The target, a heavy metal-binding protein from Gemmatimonadota: MPRQRIHVQLDGLVAVHAVRAVWTALGAVPGVLSAEVTMQGAVLEVEGDLDRPALDAALDAAGVSVRSIRVEARVLPIL

The starting binder, a nanobody of 113 residues: EVQLVESGGGVVQPGGSLRLSCVASRISFGLSSMAWYRQTPGNQRDWLATIFGFGPTKYADSVKGRFTVSRDNAKNTVYLQMNSLRPEDTALYYCRDSFSEYWGQGTLVTVSS

Computed backbone of the complex, before any changes:
Amino acid sequence: MPRQRIHVQLDGLVAVHAVRAVWTALGAVPGVLSAEVTMQGAVLEVEGDLDRPALDAALDAAGVSVRSIRVEARVLPIL
Amino acid sequence: EVQLVESGGGVVQPGGSLRLSCVASRISFGLSSMAWYRQTPGNQRDWLATIFGFGPTKYADSVKGRFTVSRDNAKNTVYLQMNSLRPEDTALYYCRDSFSEYWGQGTLVTVSS
Repeated sequence: MPRQRIHVQLDGLVAVHAVRAVWTALGAVPGVLSAEVTMQGAVLEVEGDLDRPALDAALDAAGVSVRSIRVEARVLPIL
Repeated sequence: EVQLVESGGGVVQPGGSLRLSCVASRISFGLSSMAWYRQTPGNQRDWLATIFGFGPTKYADSVKGRFTVSRDNAKNTVYLQMNSLRPEDTALYYCRDSFSEYWGQGTLVTVSS
């Protein structure tokens, strides 16, 4: 199955409680297998296509929104 | 790059239990998720479970209800508790964080009667 690394810039990520809420939101998004979260945004590892409406809805509940998305050009090998 | 060392593999009978450990070389609480995979010869690595920052977990359907992932941040360690083991769970088990580009050697689990 194809996997993608997706870089997400976030608005509204201004405090530690927002970071915790983002982690909860990411756990609810279908297909997200792993993630890294910083004060600048998130990097997601997704199986298949990113469900952008699900991501937007989950992040909105956390008080943050997507500023931009970049799909990394190289698919990481799973060997 | 994060160094991850898997341990706790061994030989168990069907229905048995085993707990795997994954020790990380860096402290990254709340910044990255940790995940478990397994691989049989000739196949791609299968994702099994992820523990996200601050505790949310996800599981593959094949292990849901039998495996539990957990984290002890004070020890920089992630665990995979495996219960009700079956012969098809025989595999090389790996842990990985979201930063790692490479796989370690893994820990071997053999379930045989």

The site spanned a target helix, bearing Arg20, Trp23 and Gly27, and a neighboring strand running from Leu33 to Val37. In the binder's CDR1 loop, Leu31 and Ser33 made backbone hydrogen bonds with that strand. From CDR2, Phe52 and Phe54 rested against the target's Trp23, while CDR3 met a charged patch that included the target's Arg5, Glu36 and Glu45. Residues are numbered sequentially along each chain, not by an antibody scheme.

All structures and binding effects described here came from computation, not experiment. A script chose the replacements and built each variant on the best design so far.

## Variant 1: S32W

With S32W in place, the binder was predicted to fall far short of the starting design. Its Ser32 had only grazed the target's Trp23, Ala35 and Glu36, and the variant could not be placed reliably on the target. A bulky indole may have crowded this spot.

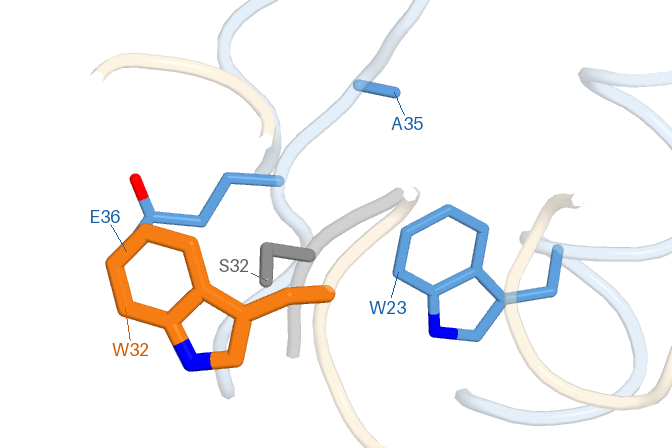
S32W is shown with the old side chain in gray, the new one in orange, and target residues Trp23, Ala35 and Glu36 in blue. In every panel, a dashed line is a polar contact in that particular model; the text follows the consensus of the predictions, so the two can differ.

## Variant 2: F52H

Checked in silico, F52H looked like a downgrade. The binder's Phe52 had nestled among the target's Trp23, Gly27, Val32 and Ser34, whereas histidine gave no dependable complex. Its smaller, more polar ring probably suited this largely nonpolar surface less well.

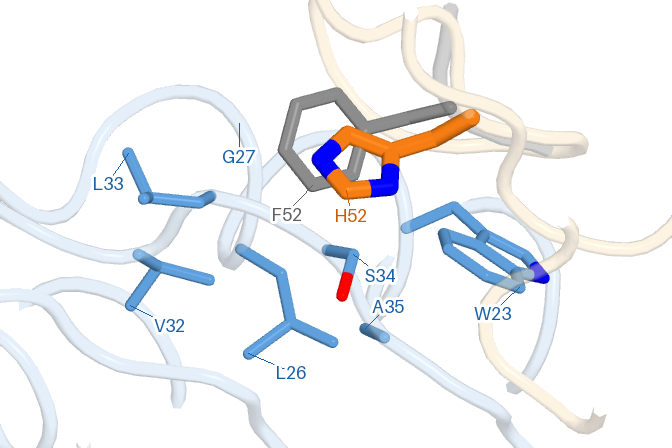
F52H is overlaid on the earlier pose, near target Trp23, Gly27, Val32 and Ser34.

## Variant 3: S33A+F52V

With S33A+F52V introduced, predicted affinity fell sharply, and the binding geometry became uncertain. Alanine lacked the hydroxyl through which the binder's Ser33 had bonded to the backbone of target Ala35, and valine lacked the reach of Phe52. Either loss could have been responsible.

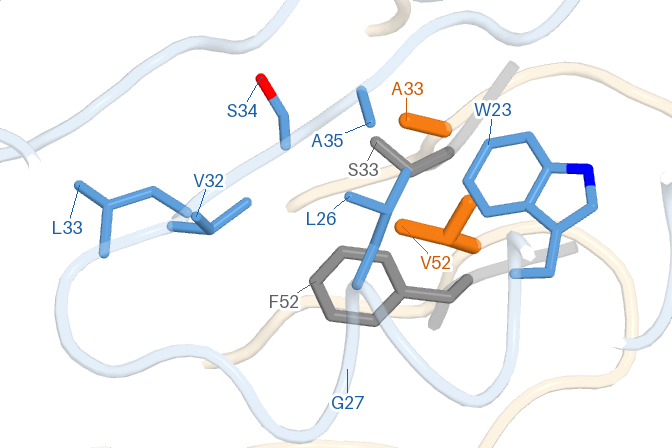
S33A+F52V is overlaid on the earlier pose, near target Trp23, Gly27 and Ala35.

## Variant 4: F99R

F99R yielded a binder expected to grip about as firmly as the starting design, and it was not kept. Arginine lay against the target's Glu36 just as phenylalanine had. Although the charges were now opposite, no salt bridge appeared.

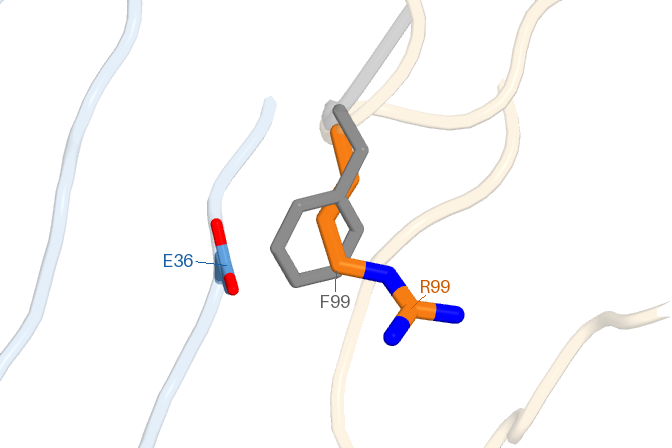
F99R is shown beside target Glu36.

## Variant 5: F54D

F54D was predicted to be affinity-lowering. The binder's Phe54 had leaned on the target's Arg20 and Trp23. Aspartate could in principle have paired with the arginine, but no clear arrangement emerged, and giving up the ring's broad surface was the likely cost.

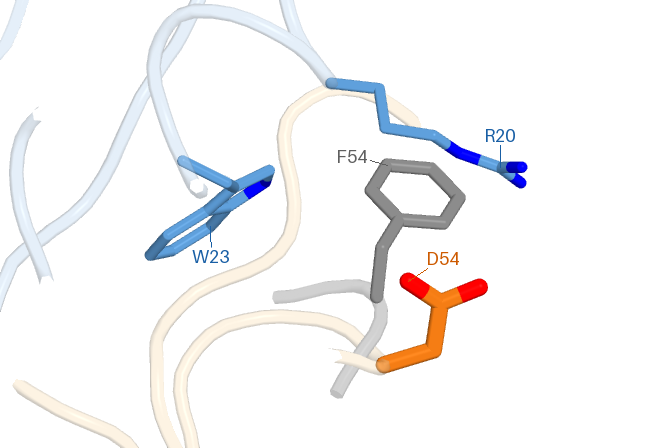
F54D is shown beside target Arg20 and Trp23.

## Variant 6: L31G+F54W

With L31G+F54W in place, the modelled binder greatly underperformed the starting design and had no well-defined position. Glycine may have loosened the binder backbone that bonded to target Val37, or tryptophan may have been too large beside target Arg20 and Trp23. The two effects could not be separated.

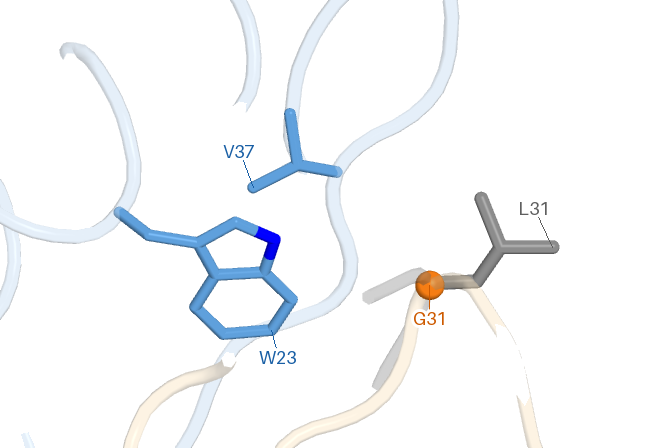
L31G is shown near target Trp23 and Val37.

## Variant 7: G53M

In silico, G53M looked like a major downgrade. The binder's Gly53, between the two CDR2 phenylalanines, had just brushed target Trp23. With methionine the complex was poorly defined, perhaps because the loop could not accommodate a long side chain there.

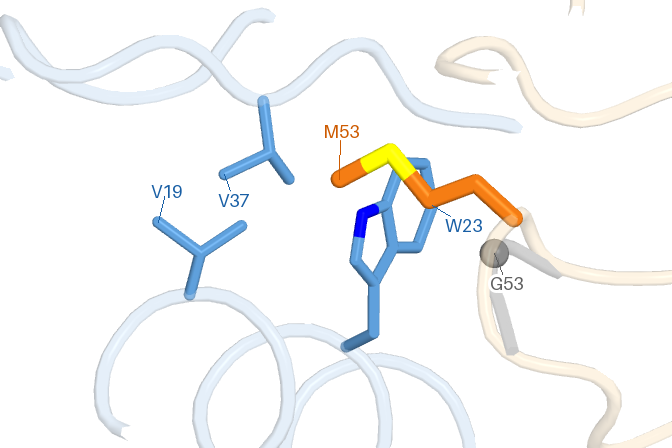
G53M is overlaid on the earlier pose, near target Val19, Trp23 and Val37.

## Variant 8: L31S+G53P

With L31S+G53P introduced, computed affinity held roughly steady, so the starting design stayed. The binder's Ser31 preserved the backbone bond to target Val37, and its compact Pro53 settled against target Trp23. Nearby, binder Ser33 lost touch with Trp23, and binder Phe52 traded target Val32 for Leu26. These gains and losses may have cancelled.

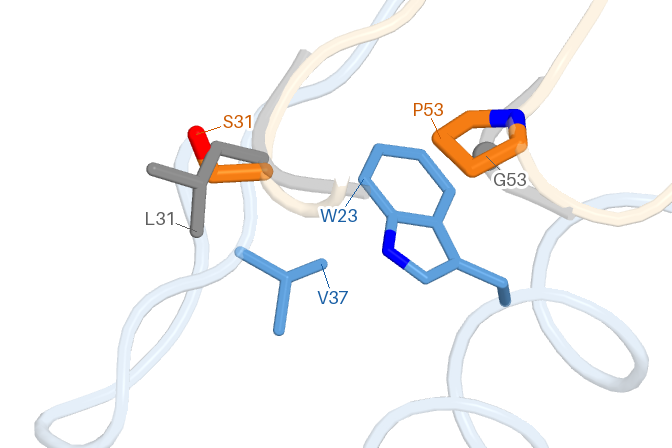
L31S+G53P is shown near target Trp23 and Val37.

## Variant 9: L31S+F99V

L31S+F99V yielded a binder predicted to grip more firmly, and it became the best design so far. Its Ser31 retained the backbone bond to target Val37, and its Val99 took over the contact with target Glu36. These unchanged contacts did not explain the gain, and neither replacement could be credited alone.

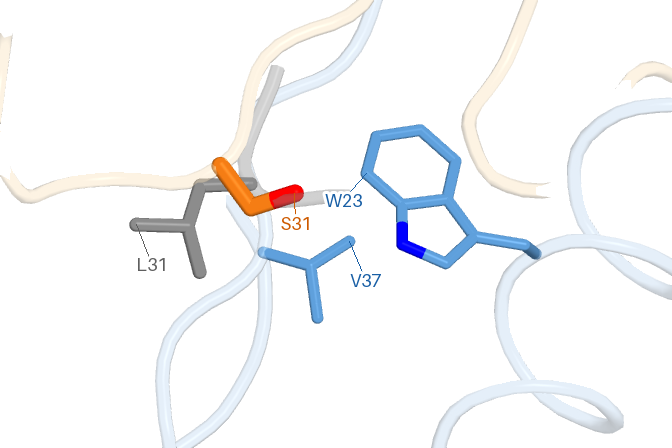
L31S is shown near target Trp23 and Val37.

## Variant 10: F54D+E101D

F54D+E101D was computed to be affinity-lowering relative to the new best design. This time the binder's Asp54 formed a salt bridge with target Arg20, but the ring's packing against Arg20 and Trp23 was gone. Binder position 101 had no stable partner before or after.

Elsewhere, binder Arg96 gained a salt bridge to target Glu45, binder Lys58 switched from packing against target Gly27 to bonding with its backbone, and binder Ser33 left target Trp23. The new polar contacts apparently did not repay the lost packing.

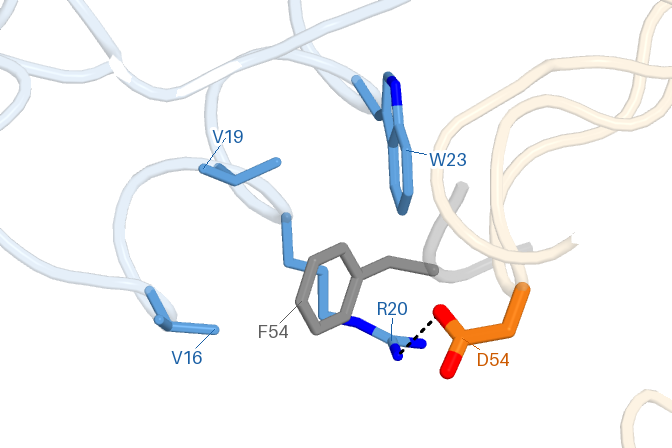
F54D is shown near target Val16, Val19, Arg20 and Trp23.

## Variant 11: S32W

With S32W in place, now alongside L31S+F99V, the binder was predicted to underperform the best design so far. Where serine had made only glancing contact, its Trp32 lay against target Glu36 and hydrogen-bonded to it. Those added contacts did not account for the decline, though bulk remained a plausible cause.

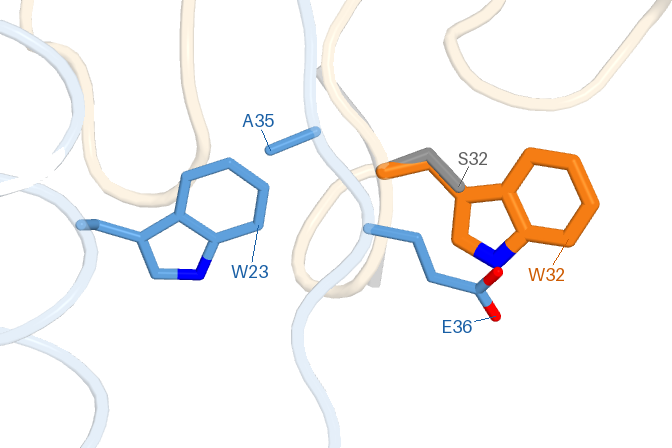
S32W is shown near target Trp23, Ala35 and Glu36.

## Variant 12: S33E+F54H

Checked computationally, S33E+F54H looked like a severe downgrade, with no trustworthy pose. Glutamate put length and charge where the binder's Ser33 had bonded to target Ala35, while histidine offered a more polar ring to target Arg20 and Trp23. Either or both may have hurt.

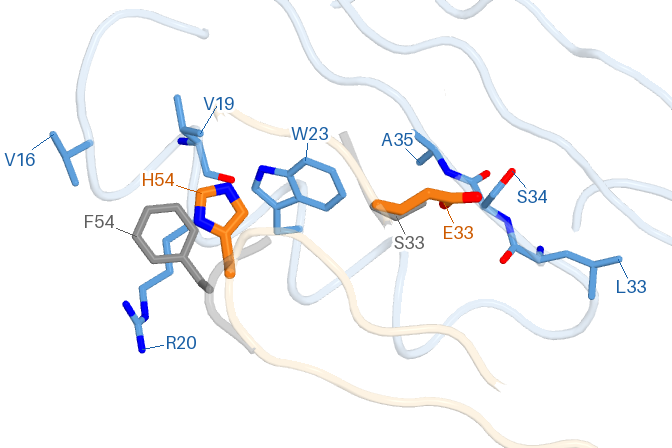
S33E+F54H is overlaid on the earlier pose, near target Arg20, Trp23 and Ala35.

## Variant 13: S33A

With S33A introduced alone, predicted affinity fell and the binder's placement became unclear. Alanine differs from serine only in lacking the hydroxyl, so the result suggested that this group's hydrogen bond to the backbone of target Ala35 mattered.

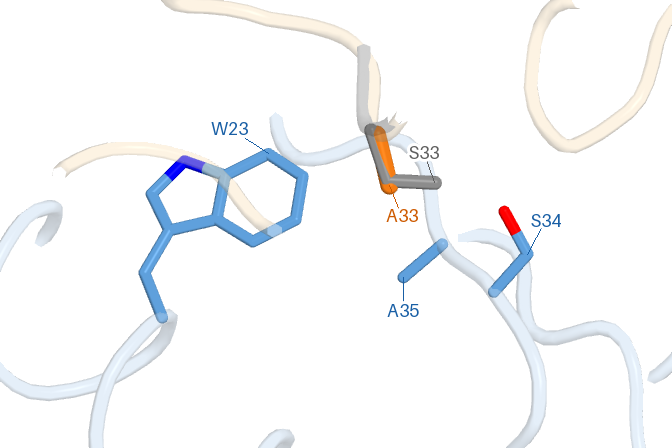
S33A is shown near target Trp23, Ser34 and Ala35.

## Variant 14: F54R

F54R yielded a binder expected to grip far less firmly, and no convincing complex emerged. The replacement removed the ring that had covered target Arg20 and Trp23, and its positive charge probably repelled Arg20 as well.

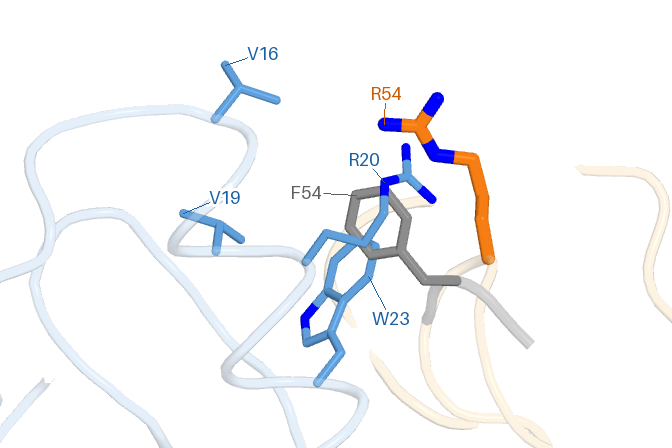
F54R is shown near target Val16, Val19, Arg20 and Trp23.

## Variant 15: S33Q+F52Y

S33Q+F52Y was predicted to be strongly affinity-lowering, leaving the pose unresolved. Glutamine may have been too long to reproduce serine's bond to target Ala35, and tyrosine's hydroxyl may have fitted poorly near target Gly27 and Val32. Their separate shares were unknown.

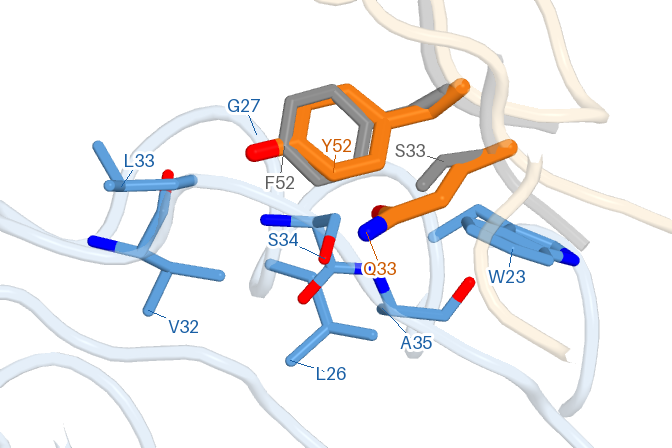
S33Q+F52Y is overlaid on the earlier pose, near target Trp23, Gly27, Val32 and Ala35.

## Variant 16: R96E

With R96E in place, the modelled binder roughly matched the best design so far, and the replacement was not kept. In that design, binder Arg96 had rested against target Ile78, whereas Glu96 formed a salt bridge with target Arg3. The binder's Tyr37, Lys58 and Val99 also gained contacts with the target's Arg3, Gly27 and Glu45, respectively. This region of mixed charge seemed able to accept either sign.

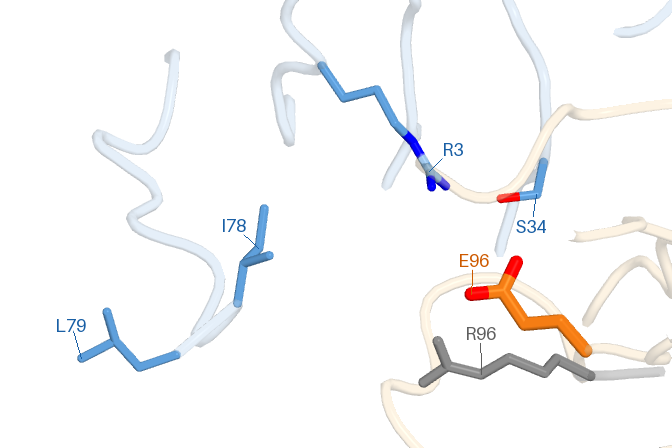
R96E is shown near target Arg3, Ser34, Ile78 and Leu79.

## Variant 17: S33N

In silico, S33N looked like a large downgrade. The binder's Ser33 had fitted against target Trp23 while bonding to Ala35, but asparagine gave no reliable pose. An amide can also form hydrogen bonds, so size and geometry were the likelier problems.

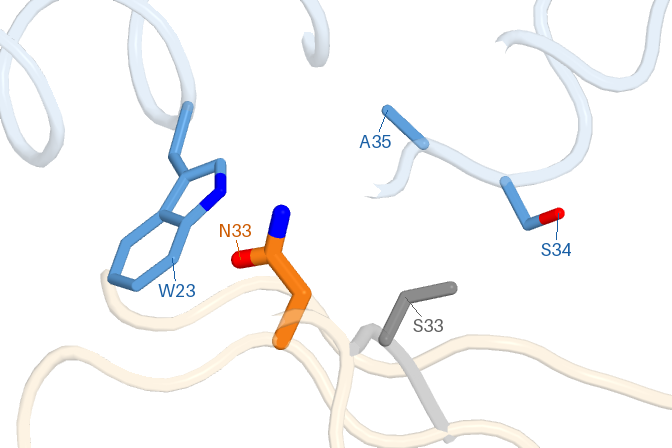
S33N is shown near target Trp23, Ser34 and Ala35.

## Variant 18: E101D

With E101D introduced alone, predicted affinity rose, and the replacement was carried forward. The binder's Glu101 had lacked a stable partner, but the shorter Asp101 formed a salt bridge with target Arg5. Binder Arg96 paired with target Glu45, binder Val99 moved from target Glu36 to Leu44, and binder Ser98 lost its bond to target Ala35.

Better charge pairing plausibly drove the gain. The result also pointed to F54D as the liability in variant 10.

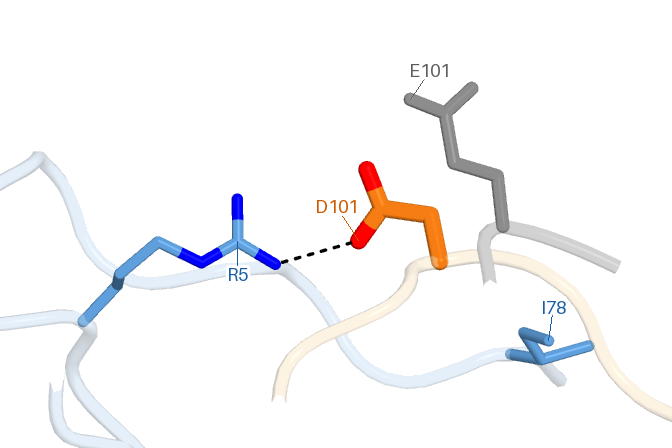
E101D is shown near target Arg5 and Ile78.

## Variant 19: S98G

S98G yielded a binder predicted to grip more firmly than the best design so far, and it was kept. Like serine, its Gly98 bonded through the backbone to target Ser34, while its Val99 gained packing and a backbone hydrogen bond with target Glu36. Glycine's flexibility may have let CDR3 settle closer to the strand.

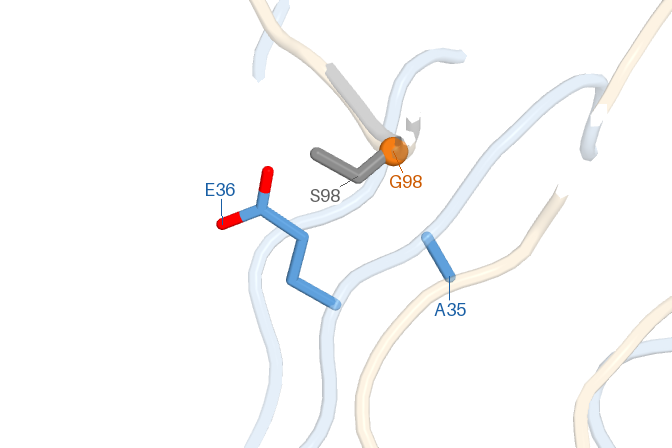
S98G is shown near target Ala35 and Glu36.

## The resulting design

The best design overall carried L31S+S98G+F99V+E101D. It was predicted to bind far better than the starting design, with a confidently modelled interface.

Its sequence: EVQLVESGGGVVQPGGSLRLSCVASRISFGSSSMAWYRQTPGNQRDWLATIFGFGPTKYADSVKGRFTVSRDNAKNTVYLQMNSLRPEDTALYYCRDGVSDYWGQGTLVTVSS

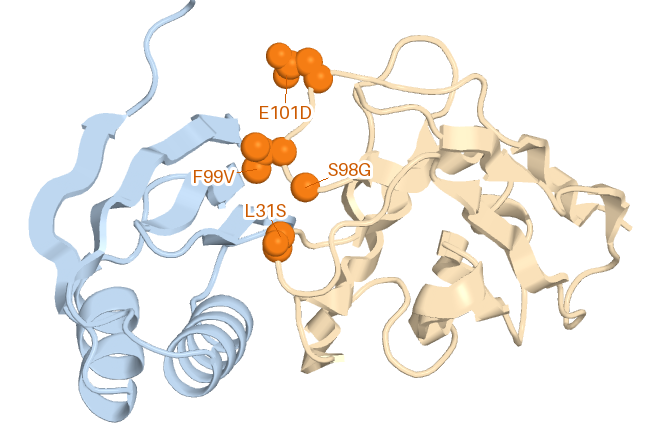
The final complex is shown with the target in pale blue, the binder in pale orange, and the side chains that differ from the start as orange spheres.

Along the target's strand, the predictions favored backbone pairing from binder positions 31 and 33 to Val37 and Ala35. Position 31 accepted leucine or serine, but position 33 appeared to need serine's small size and hydroxyl. Against the helix, they favored phenylalanine at binder positions 52 and 54, both contacting target Trp23. The binder's Gly30, Trp47, Thr50 and Lys58 supported this core, although they were never varied.

CDR3 offered the most room for improvement. There the predictions favored glycine at 98 and an aspartate at 101 facing target Arg5. Valine at 99, which arrived together with Ser31, ended up nestled against the target's strands, while position 96 tolerated either charge when tested.

The predictions argued against tryptophan at binder position 32, methionine at 53, histidine at 52, a charged side chain at 54, and every replacement tried at 33. Overall, they favored preserving the serine and aromatic rings around the target's Trp23 while fitting CDR3 to the target with smaller side chains.